Designing a minibinder for a DUF7878 protein

The target is a DUF7878 domain-containing protein from Thalassospira alkalitolerans, or possibly one domain of it.

Target sequence: MMHINYKIQMLPIRKERYRLISDTEGWLSIEIDDVNIFFCDGVLLIEFARVLANWINNLGERQEDFVYNSMDFEDSPLIIIRKNSEYFLESAITGIEKKYEISLNEFIDSAKVFLIKIKNELIQSGIDFSKYDSFEPINF

Starting binder, 91 residues: MKLLILIRIAGRFYLLLDLKTKEFYDSDNKLITFSPEIRSKLIEAIESAVNENFGSIEEIDIKDVYKKFKADVELDGEKKRLNFQVVEDDE

In silico complex, binder last:
């Protein structure tokens, strides 16, 4: 059973619209069968959530690799690569020294749970997502 | 509405460039006054990176908001690879 876990450690203090993405930070981890296989501190959590949600929404006719490119990192913190009919989780940052084979459906399911949880937590913290819909939606 | 480029330098530290006024602000939204020589070099490097990705600063509009790009910028004789993002805010 895969779990995508997080902790929000910083929220925007000021009201400029771009701060929702640039100032929302925390750690991100992935567990499979109670084994932590990925941990990254200093993640722009809404940036990650948006990339993840957009990737899920576009899986229909084209199956692209998941590649999280981040403003905070020189190399991608998290990648899912398809190799034949198998999927592998990789990170250039956390020192995962081998590819970790995953179930794509389990990743998608855990990603949807993560997206619901973090959005609800942000709303409970006073974030109003309707203020951010006008350009490239930050819906997830 | 104003358009800016967010420039992420180190971890949580970033700058903002207002695309209309070409003024720099820190992450606390305070104006940064560079010497004319440093300012000119920064603007030229940023404009070069923008031209490669968008054609010109003047061609960036609301459809480009949240687009990201990387570019090498020379600071104090060192070449650094920085992350850039088009952002917007209220006037």
């Amino acid at each position: 059973m895969m779990h995508i876990n997080y902790k929000i450690q910083m929220l925007p203090i000021r009201k400029e619209r771009y701060r929702l993405i640039s100032d929302t930070e925390g750690w991100l981890s992935i567990e499979i069968d109670d084994v932590n296989i990925f941990f990254c501190d200093g993640v722009l959590l809404i940036e990650f959530a948006r990339v993840l949600a957009n990737w899920i929404n576009n899986l229909g006719e084209r199956q692209e690799d998941f590649v999280y490119n981040s403003m905070d990192f020189e190399d991608s913190p998290l990648i899912i690569i398809r190799k034949n009919s198998e999927y592998f989780l990789e990170s250039a940052i956390t020192g995962i020294e081998k590819k970790y084979e995953i179930s794509l459906n389990e990743f998608i399911d855990s990603a949807k749970v993560f997206l619901i949880k973090i959005k609800n937590e942000l709303i409970q913290s006073g974030i109003d997502f309707s203020k951010y819909d006008s350009f490239e939606p930050i819906n997830f | 509405m104003k358009l800016l480029i967010l420039i992420r330098i180190a971890g949580r530290f970033y700058l903002l460039l207002d695309l209309k006024t070409k003024e720099f602000y820190d992450s606390d939204n305070k104006l940064i006054t560079f010497s004319p020589e440093i300012r000119s070099k920064l603007i030229e490097a940023i404009e070069s990176a923008v031209n490669e990705n968008f054609g010109s600063i003047e061609e960036i509009d609301i459809k480009d908001v949240y687009k990201k790009f990387k570019a090498d910028v020379e600071l104090d004789g060192e070449k650094k690879r920085l992350n850039f993002q088009v952002v917007e805010d209220d006037e």

The target's site includes a helical stretch bearing Y18, I21 and D23, strand residue E25, and loops around R17, M71 and D133. Every structure and outcome here is a computed prediction, with nothing measured at the bench. Each candidate is built on the running best and compared with it. Mutations always refer to the binder.

1. Is a candidate with S27->D, N29->H, K68->L and Q85->M predicted to be the better binder? Loop residues S27 and N29 hydrogen-bond to target R19 and E16, respectively. Strand residues K68 and Q85 touch target M71, and K68 pairs with target E47.

Prediction: Yes, better, and all four mutations carry forward. D27 forms salt bridges with target R14 and R19, H29 reaches target Y18, and L68 and M85 flank target M71. Charge pairing and hydrophobic packing may both help.

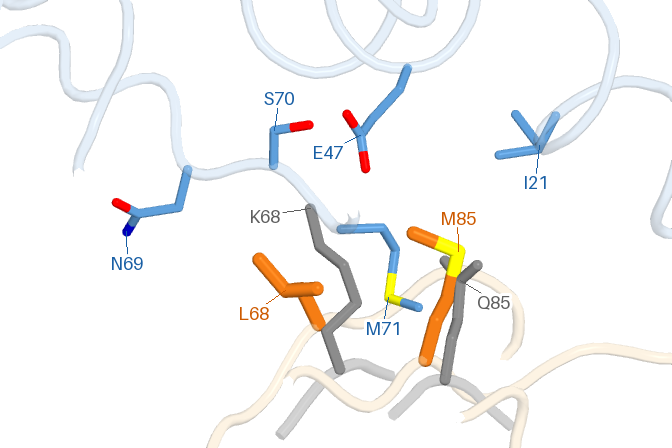
K68->L and Q85->M near target I21, E47 and M71, with old side chains gray, new ones orange and target residues blue. Here and below, any dashes link polar atoms that lie close in one sampled model; the discussion ignores those that don't recur across predictions.

2. Would Y14->M, D27->A and H29->N be expected to raise or lower binding? Y14, on strand 2, contacts target M71 and D72, while D27 and H29 hold their new partners.

Prediction: Neither, most likely, so the running best stands. M14 only grazes the target and the salt bridges at 27 disappear, but A27 and N29 keep hydrogen bonds to target R19 and E16. The lost contacts appear dispensable here.

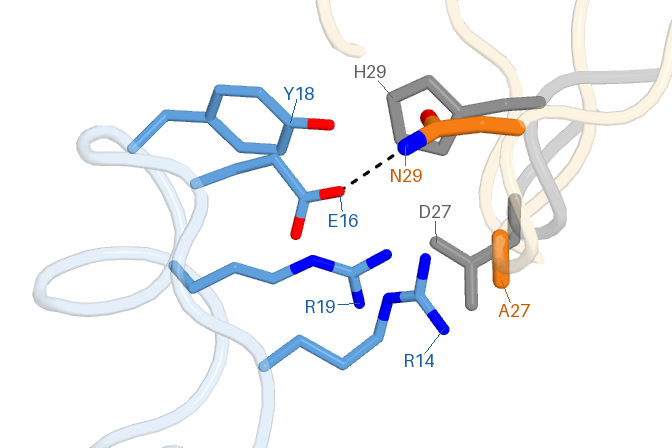
H29->N and D27->A near target R14, E16, Y18 and R19.

3. Do R12->K, I62->Q and D89->H raise, lower or preserve predicted binding? On strands 2 and 5, R12 pairs with target E25 and D72, and D89 contacts target E16, R17 and Y18. Loop residue I62 has no steady partner.

Prediction: They preserve it and are not adopted. K12 and Q62 lack lasting contacts, and H89 only brushes the target. New packing by binder Y66 and K70 may compensate.

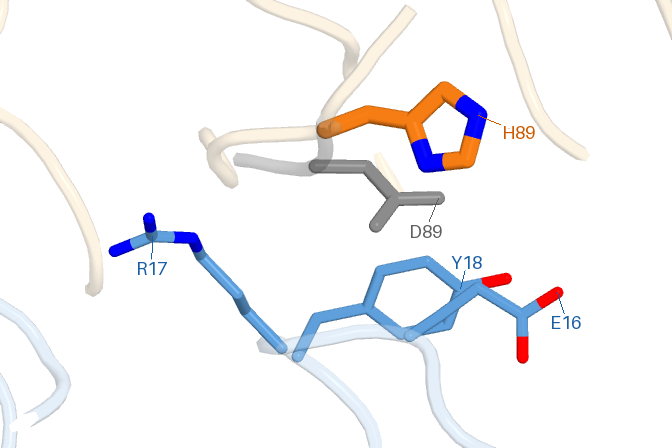
D89->H near target E16, R17 and Y18.

4. Do L16->I, D27->E and K70->R make a weaker or stronger partner? Strand residues L16 and K70 contact target Y18 and the E74 backbone, respectively, while D27 pairs with target R14 and R19.

Prediction: Apparently neither, and the running best stays. I16 loosens against target Y18, E27 keeps only backbone hydrogen bonds, and R70 adds one to target F73. These conservative changes may roughly cancel.

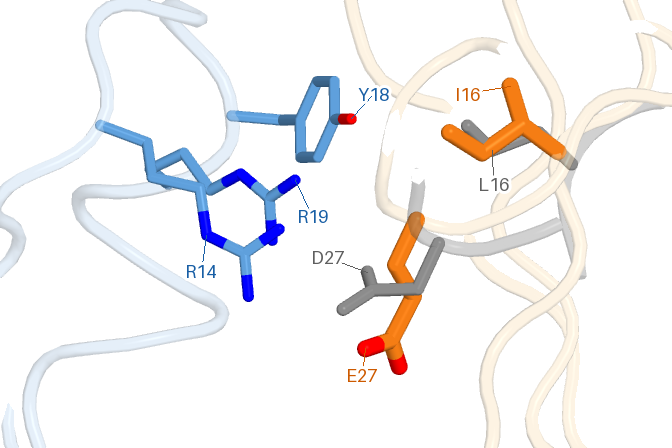
D27->E and L16->I near target R14, Y18 and R19.

5. Is a candidate with I7->V and Y14->K predicted to bind better? I7, on strand 1, skims target M71, while Y14 packs against it and hydrogen-bonds to target D72.

Prediction: Yes, and both carry forward. V7 remains marginal, but K14 forms a salt bridge with target D23, despite nearby R19. Binder R8 also gains a salt bridge to target E25. Better charge matching is a plausible cause.

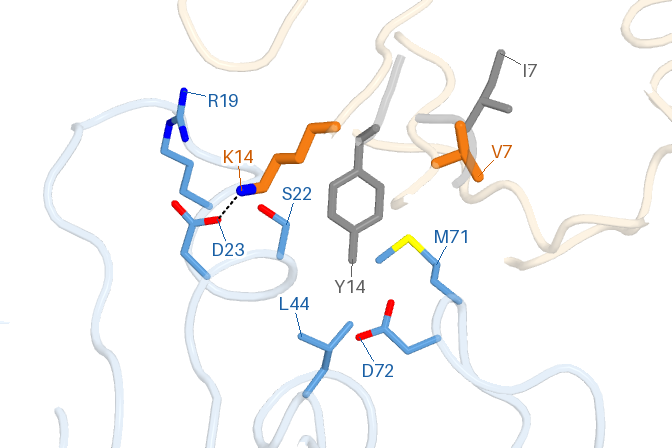
Y14->K and I7->V near target R19, D23 and M71.

6. Would S48->K, V65->L and R81->K be expected to raise or lower binding? Helix residue S48 and strand residue R81 have no steady partners, and loop residue V65 grazes target R50.

Prediction: Lower it, most likely, so they are dropped. K48 and L65 add nothing, and K81 touches target E74. The cost may be indirect, since binder R8 loses target E25 and L44.

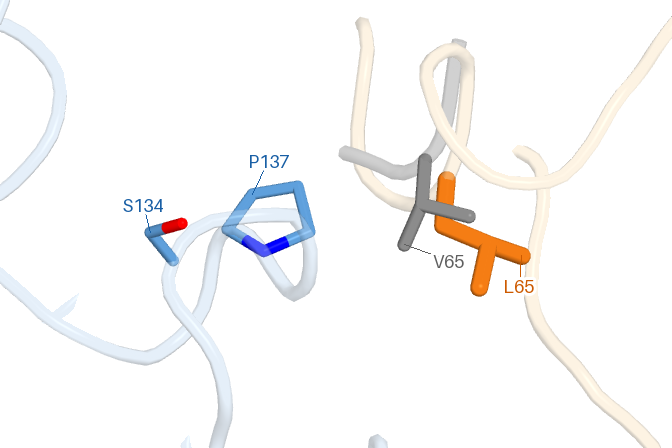
V65->L near target S134 and P137.

7. Do R8->K, Y66->F, L68->F and V87->I raise, lower or preserve predicted binding? All sit on strands. R8 pairs with target E25 and D72, Y66 touches target I21 and R50, L68 covers target N69 to M71, and V87 meets target Y18.

Prediction: They lower it and are set aside. Both phenylalanines pack broadly and I87 retains target Y18, but K8 misses target E25, and binder L16 and H29 lose their packing. Extra bulk may shift the fit.

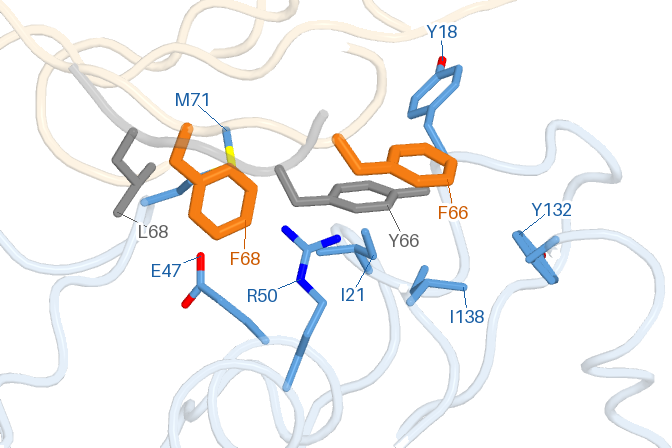
Y66->F and L68->F near target Y18, I21, E47 and M71.

8. Do R8->K, E88->Q and D90->Y make a weaker or stronger partner? R8 pairs with target E25 and D72. At the end of strand 5 and just beyond, E88 and D90 both pair with target R17.

Prediction: Stronger, it appears, and all three carry forward. K8 keeps both acidic partners. Q88 and Y90 pack against target R17 and hydrogen-bond to target D133 and the K131 backbone, respectively. Binder Y66 also bonds to D133. Neutral side chains may suit the approach to this acidic residue.

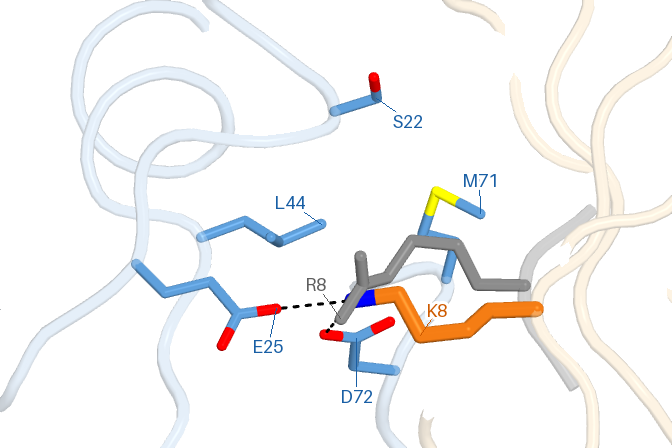
R8->K near target E25, L44 and D72.

9. Is a candidate with D27->N and D89->S predicted to bind better? D27 pairs with target R19, while D89 packs against target E16 and Y18 and hydrogen-bonds to the R17 backbone.

Prediction: No, far worse, and it is dropped. N27 still bonds to target R19, but S89 disengages, and binder Q88 and Y90 lose their hydrogen bonds. Since earlier changes at 27 were tolerated, a loosened tail seems the likelier cause.

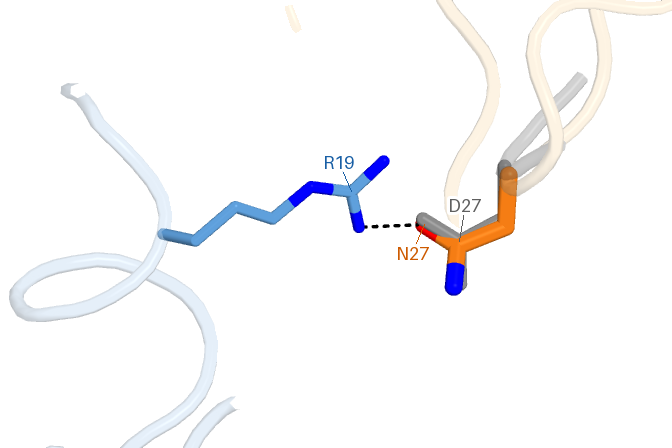
D27->N beside target R19.

10. Would K8->I and N83->V be expected to raise or lower binding? K8 pairs with target E25 and D72. N83, on strand 5, touches target M71 and bonds to the S70 and F73 backbone.

Prediction: Lower it sharply, most likely, so neither is kept. I8 has no steady partner and V83 keeps only the packing. Hydrocarbon side chains cannot replace those polar bonds, which probably explains the loss.

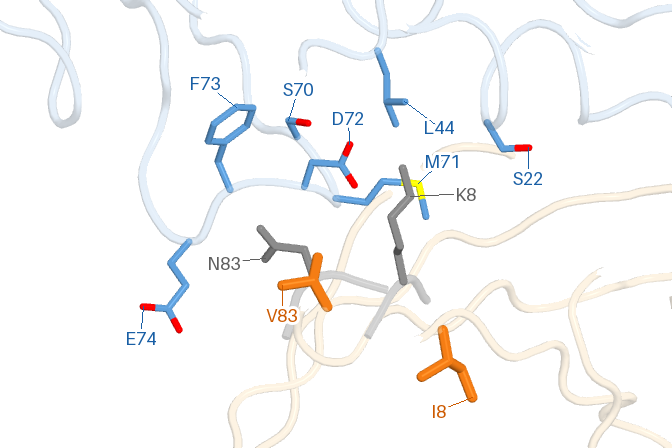
N83->V and K8->I near target S70, M71, D72 and F73.

11. Do H29->Y, R81->Q and Q88->M raise, lower or preserve predicted binding? H29 bonds to target E16 and Y18, Q88 contacts target R17 and D133, and R81 has no steady partner.

Prediction: They lower it greatly and are discarded. All three replacements merely brush the target, and binder D28 and D89 lose bonds to target R14 and R17. The grip on that loop seems to slip.

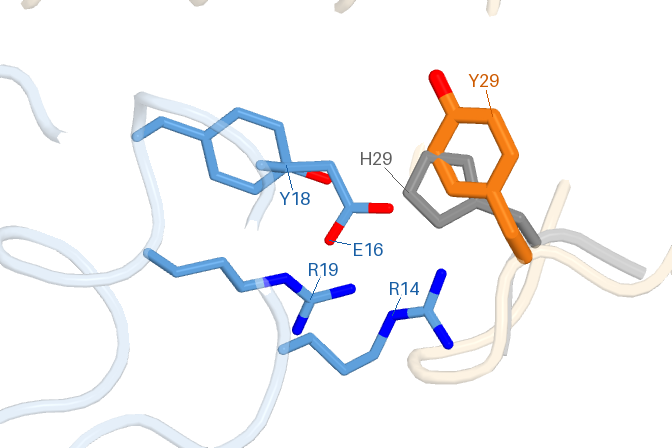
H29->Y near target R14, E16, Y18 and R19.

12. Do K8->I, D27->Y, N83->V and D89->N make a weaker or stronger partner? K8 and D27 hold their salt bridges, N83 bonds to target S70 and F73, and D89 lies against target E16 and Y18.

Prediction: Weaker, it appears, so the running best stays. I8 and V83 only pack against target M71. However, Y27 hydrogen-bonds to target S22 and D23, and N89 keeps the old packing and backbone bond. Together they may soften the loss seen in candidate 10.

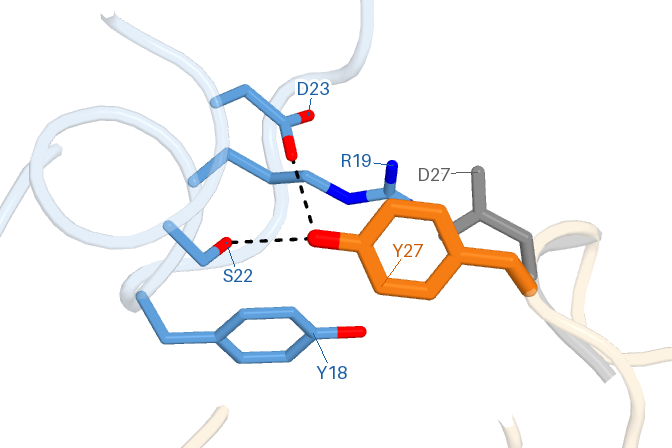
D27->Y near target Y18, R19, S22 and D23.

13. Is a candidate with K8->R, Y66->F and L68->E predicted to bind better? K8 pairs with target E25 and D72, Y66 bonds to target D133, and L68 covers target N69 to M71.

Prediction: No, far worse, and it is dropped. R8 keeps both salt bridges, but F66 lacks the hydroxyl that bonded to target D133, and E68 sits near target E47. The lost bond and charge repulsion could both contribute.

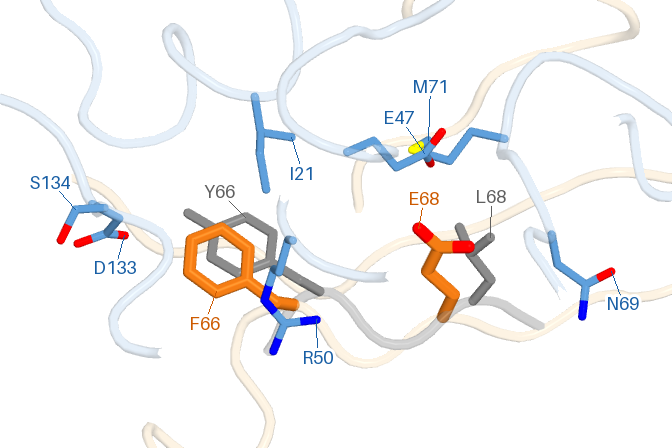
Y66->F and L68->E near target E47, M71 and D133.

14. Would L6->I, L82->V and Y90->D be expected to raise or lower binding? Of the strand residues, L6 touches target Y18 and M71, and L82 has no steady partner. Y90 contacts target R17 and K131.

Prediction: Lower it, most likely, so none is kept. I6 packs as before and V82 stays uninvolved. D90 pairs with target R17 but gives up K131, while binder Q88 loses target D133. Releasing that loop may outweigh the new salt bridge.

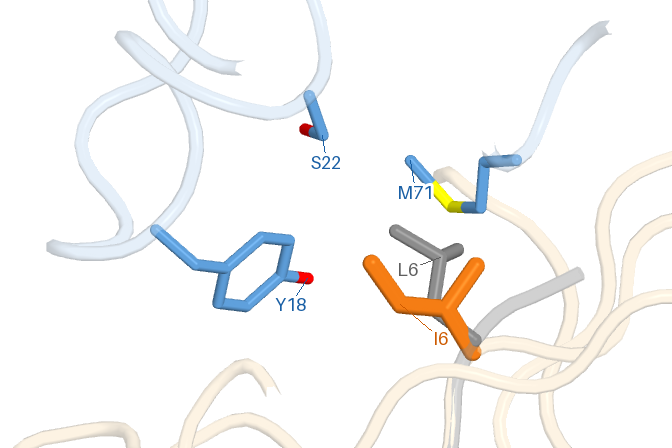
L6->I near target Y18, S22 and M71.

15. Do K14->Q, Q88->E, D89->S and Y90->D raise, lower or preserve predicted binding? K14 pairs with target D23, and binder residues 88 to 90 hold target E16 to Y18, K131 and D133.

Prediction: They lower it greatly and are set aside. Q14 loses the salt bridge and S89 disengages again. E88 and D90 contact target R17, but the bonds to target K131 and D133 vanish. The losses probably add up.

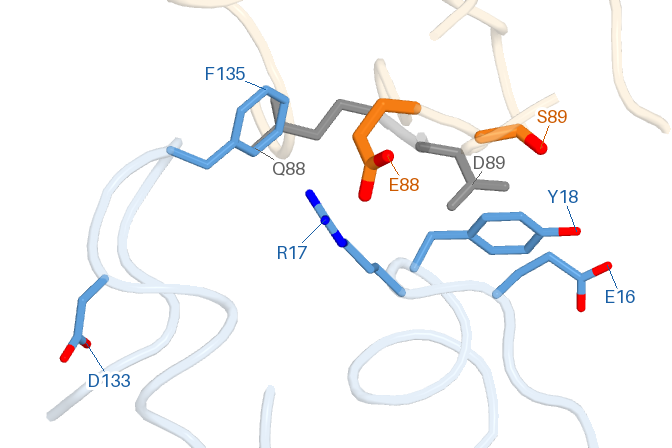
Q88->E and D89->S near target E16, R17, Y18 and D133.

16. Do D28->E, V65->L, Q88->E and Y90->D make a weaker or stronger partner? Loop residue D28 pairs with target R14, V65 grazes target R50, and Q88 and Y90 bond to target D133 and K131.

Prediction: Much weaker, it appears, and the running best stands. E28 loses its salt bridge, and L65 and D90 hardly make contact. E88 pairs with target R17, but neither it nor binder Y66 holds target D133, again suggesting that this loop matters.

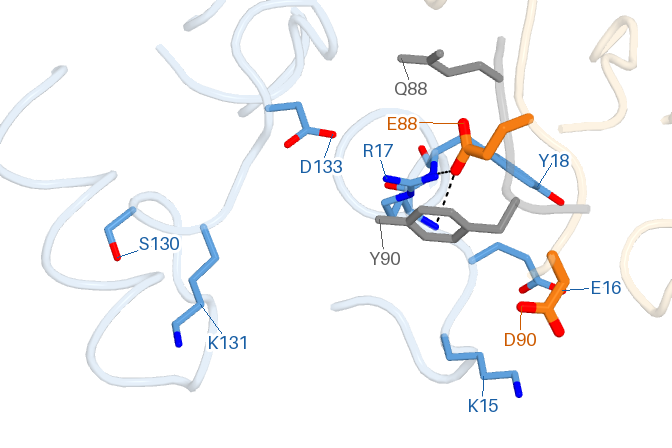
Q88->E and Y90->D near target R17, K131 and D133.

The overall best is candidate 8, which also carries the mutations of candidates 1 and 5. It is predicted to bind far better than the start, with a confidently modelled interface.

Final sequence: MKLLILVKIAGRFKLLLDLKTKEFYDDDHKLITFSPEIRSKLIEAIESAVNENFGSIEEIDIKDVYKLFKADVELDGEKKRLNFMVVQDYE

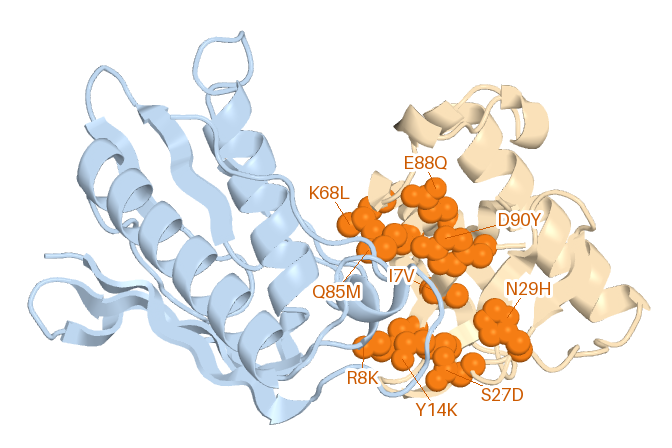
The final complex, with the target pale blue, the binder pale orange and side chains that differ from the start as orange spheres.

What does this target want? Mutations always came in groups, so single-position lessons are inferences. The predictions favor hydrophobic binder residues L6, L16, L68, M85 and V87 over target Y18, I21 and M71. They favor positive charge at binder 8 for target E25 and D72, and at 14 for target D23, with polar N83 meeting the target's backbone. Binder Y66, Q88 and Y90 supply neutral hydrogen-bonding groups for the target's K131 to D133 loop, while D28, H29 and D89 hold target R14 to Y18. Binder position 27 seems more forgiving.

The predictions disfavor replacing both 8 and 83 with hydrophobic residues, an acid at 68, phenylalanine at 66 alongside changes at 68, serine at 89, and tail acids that trade the target's K131 and D133 for a salt bridge to its R17.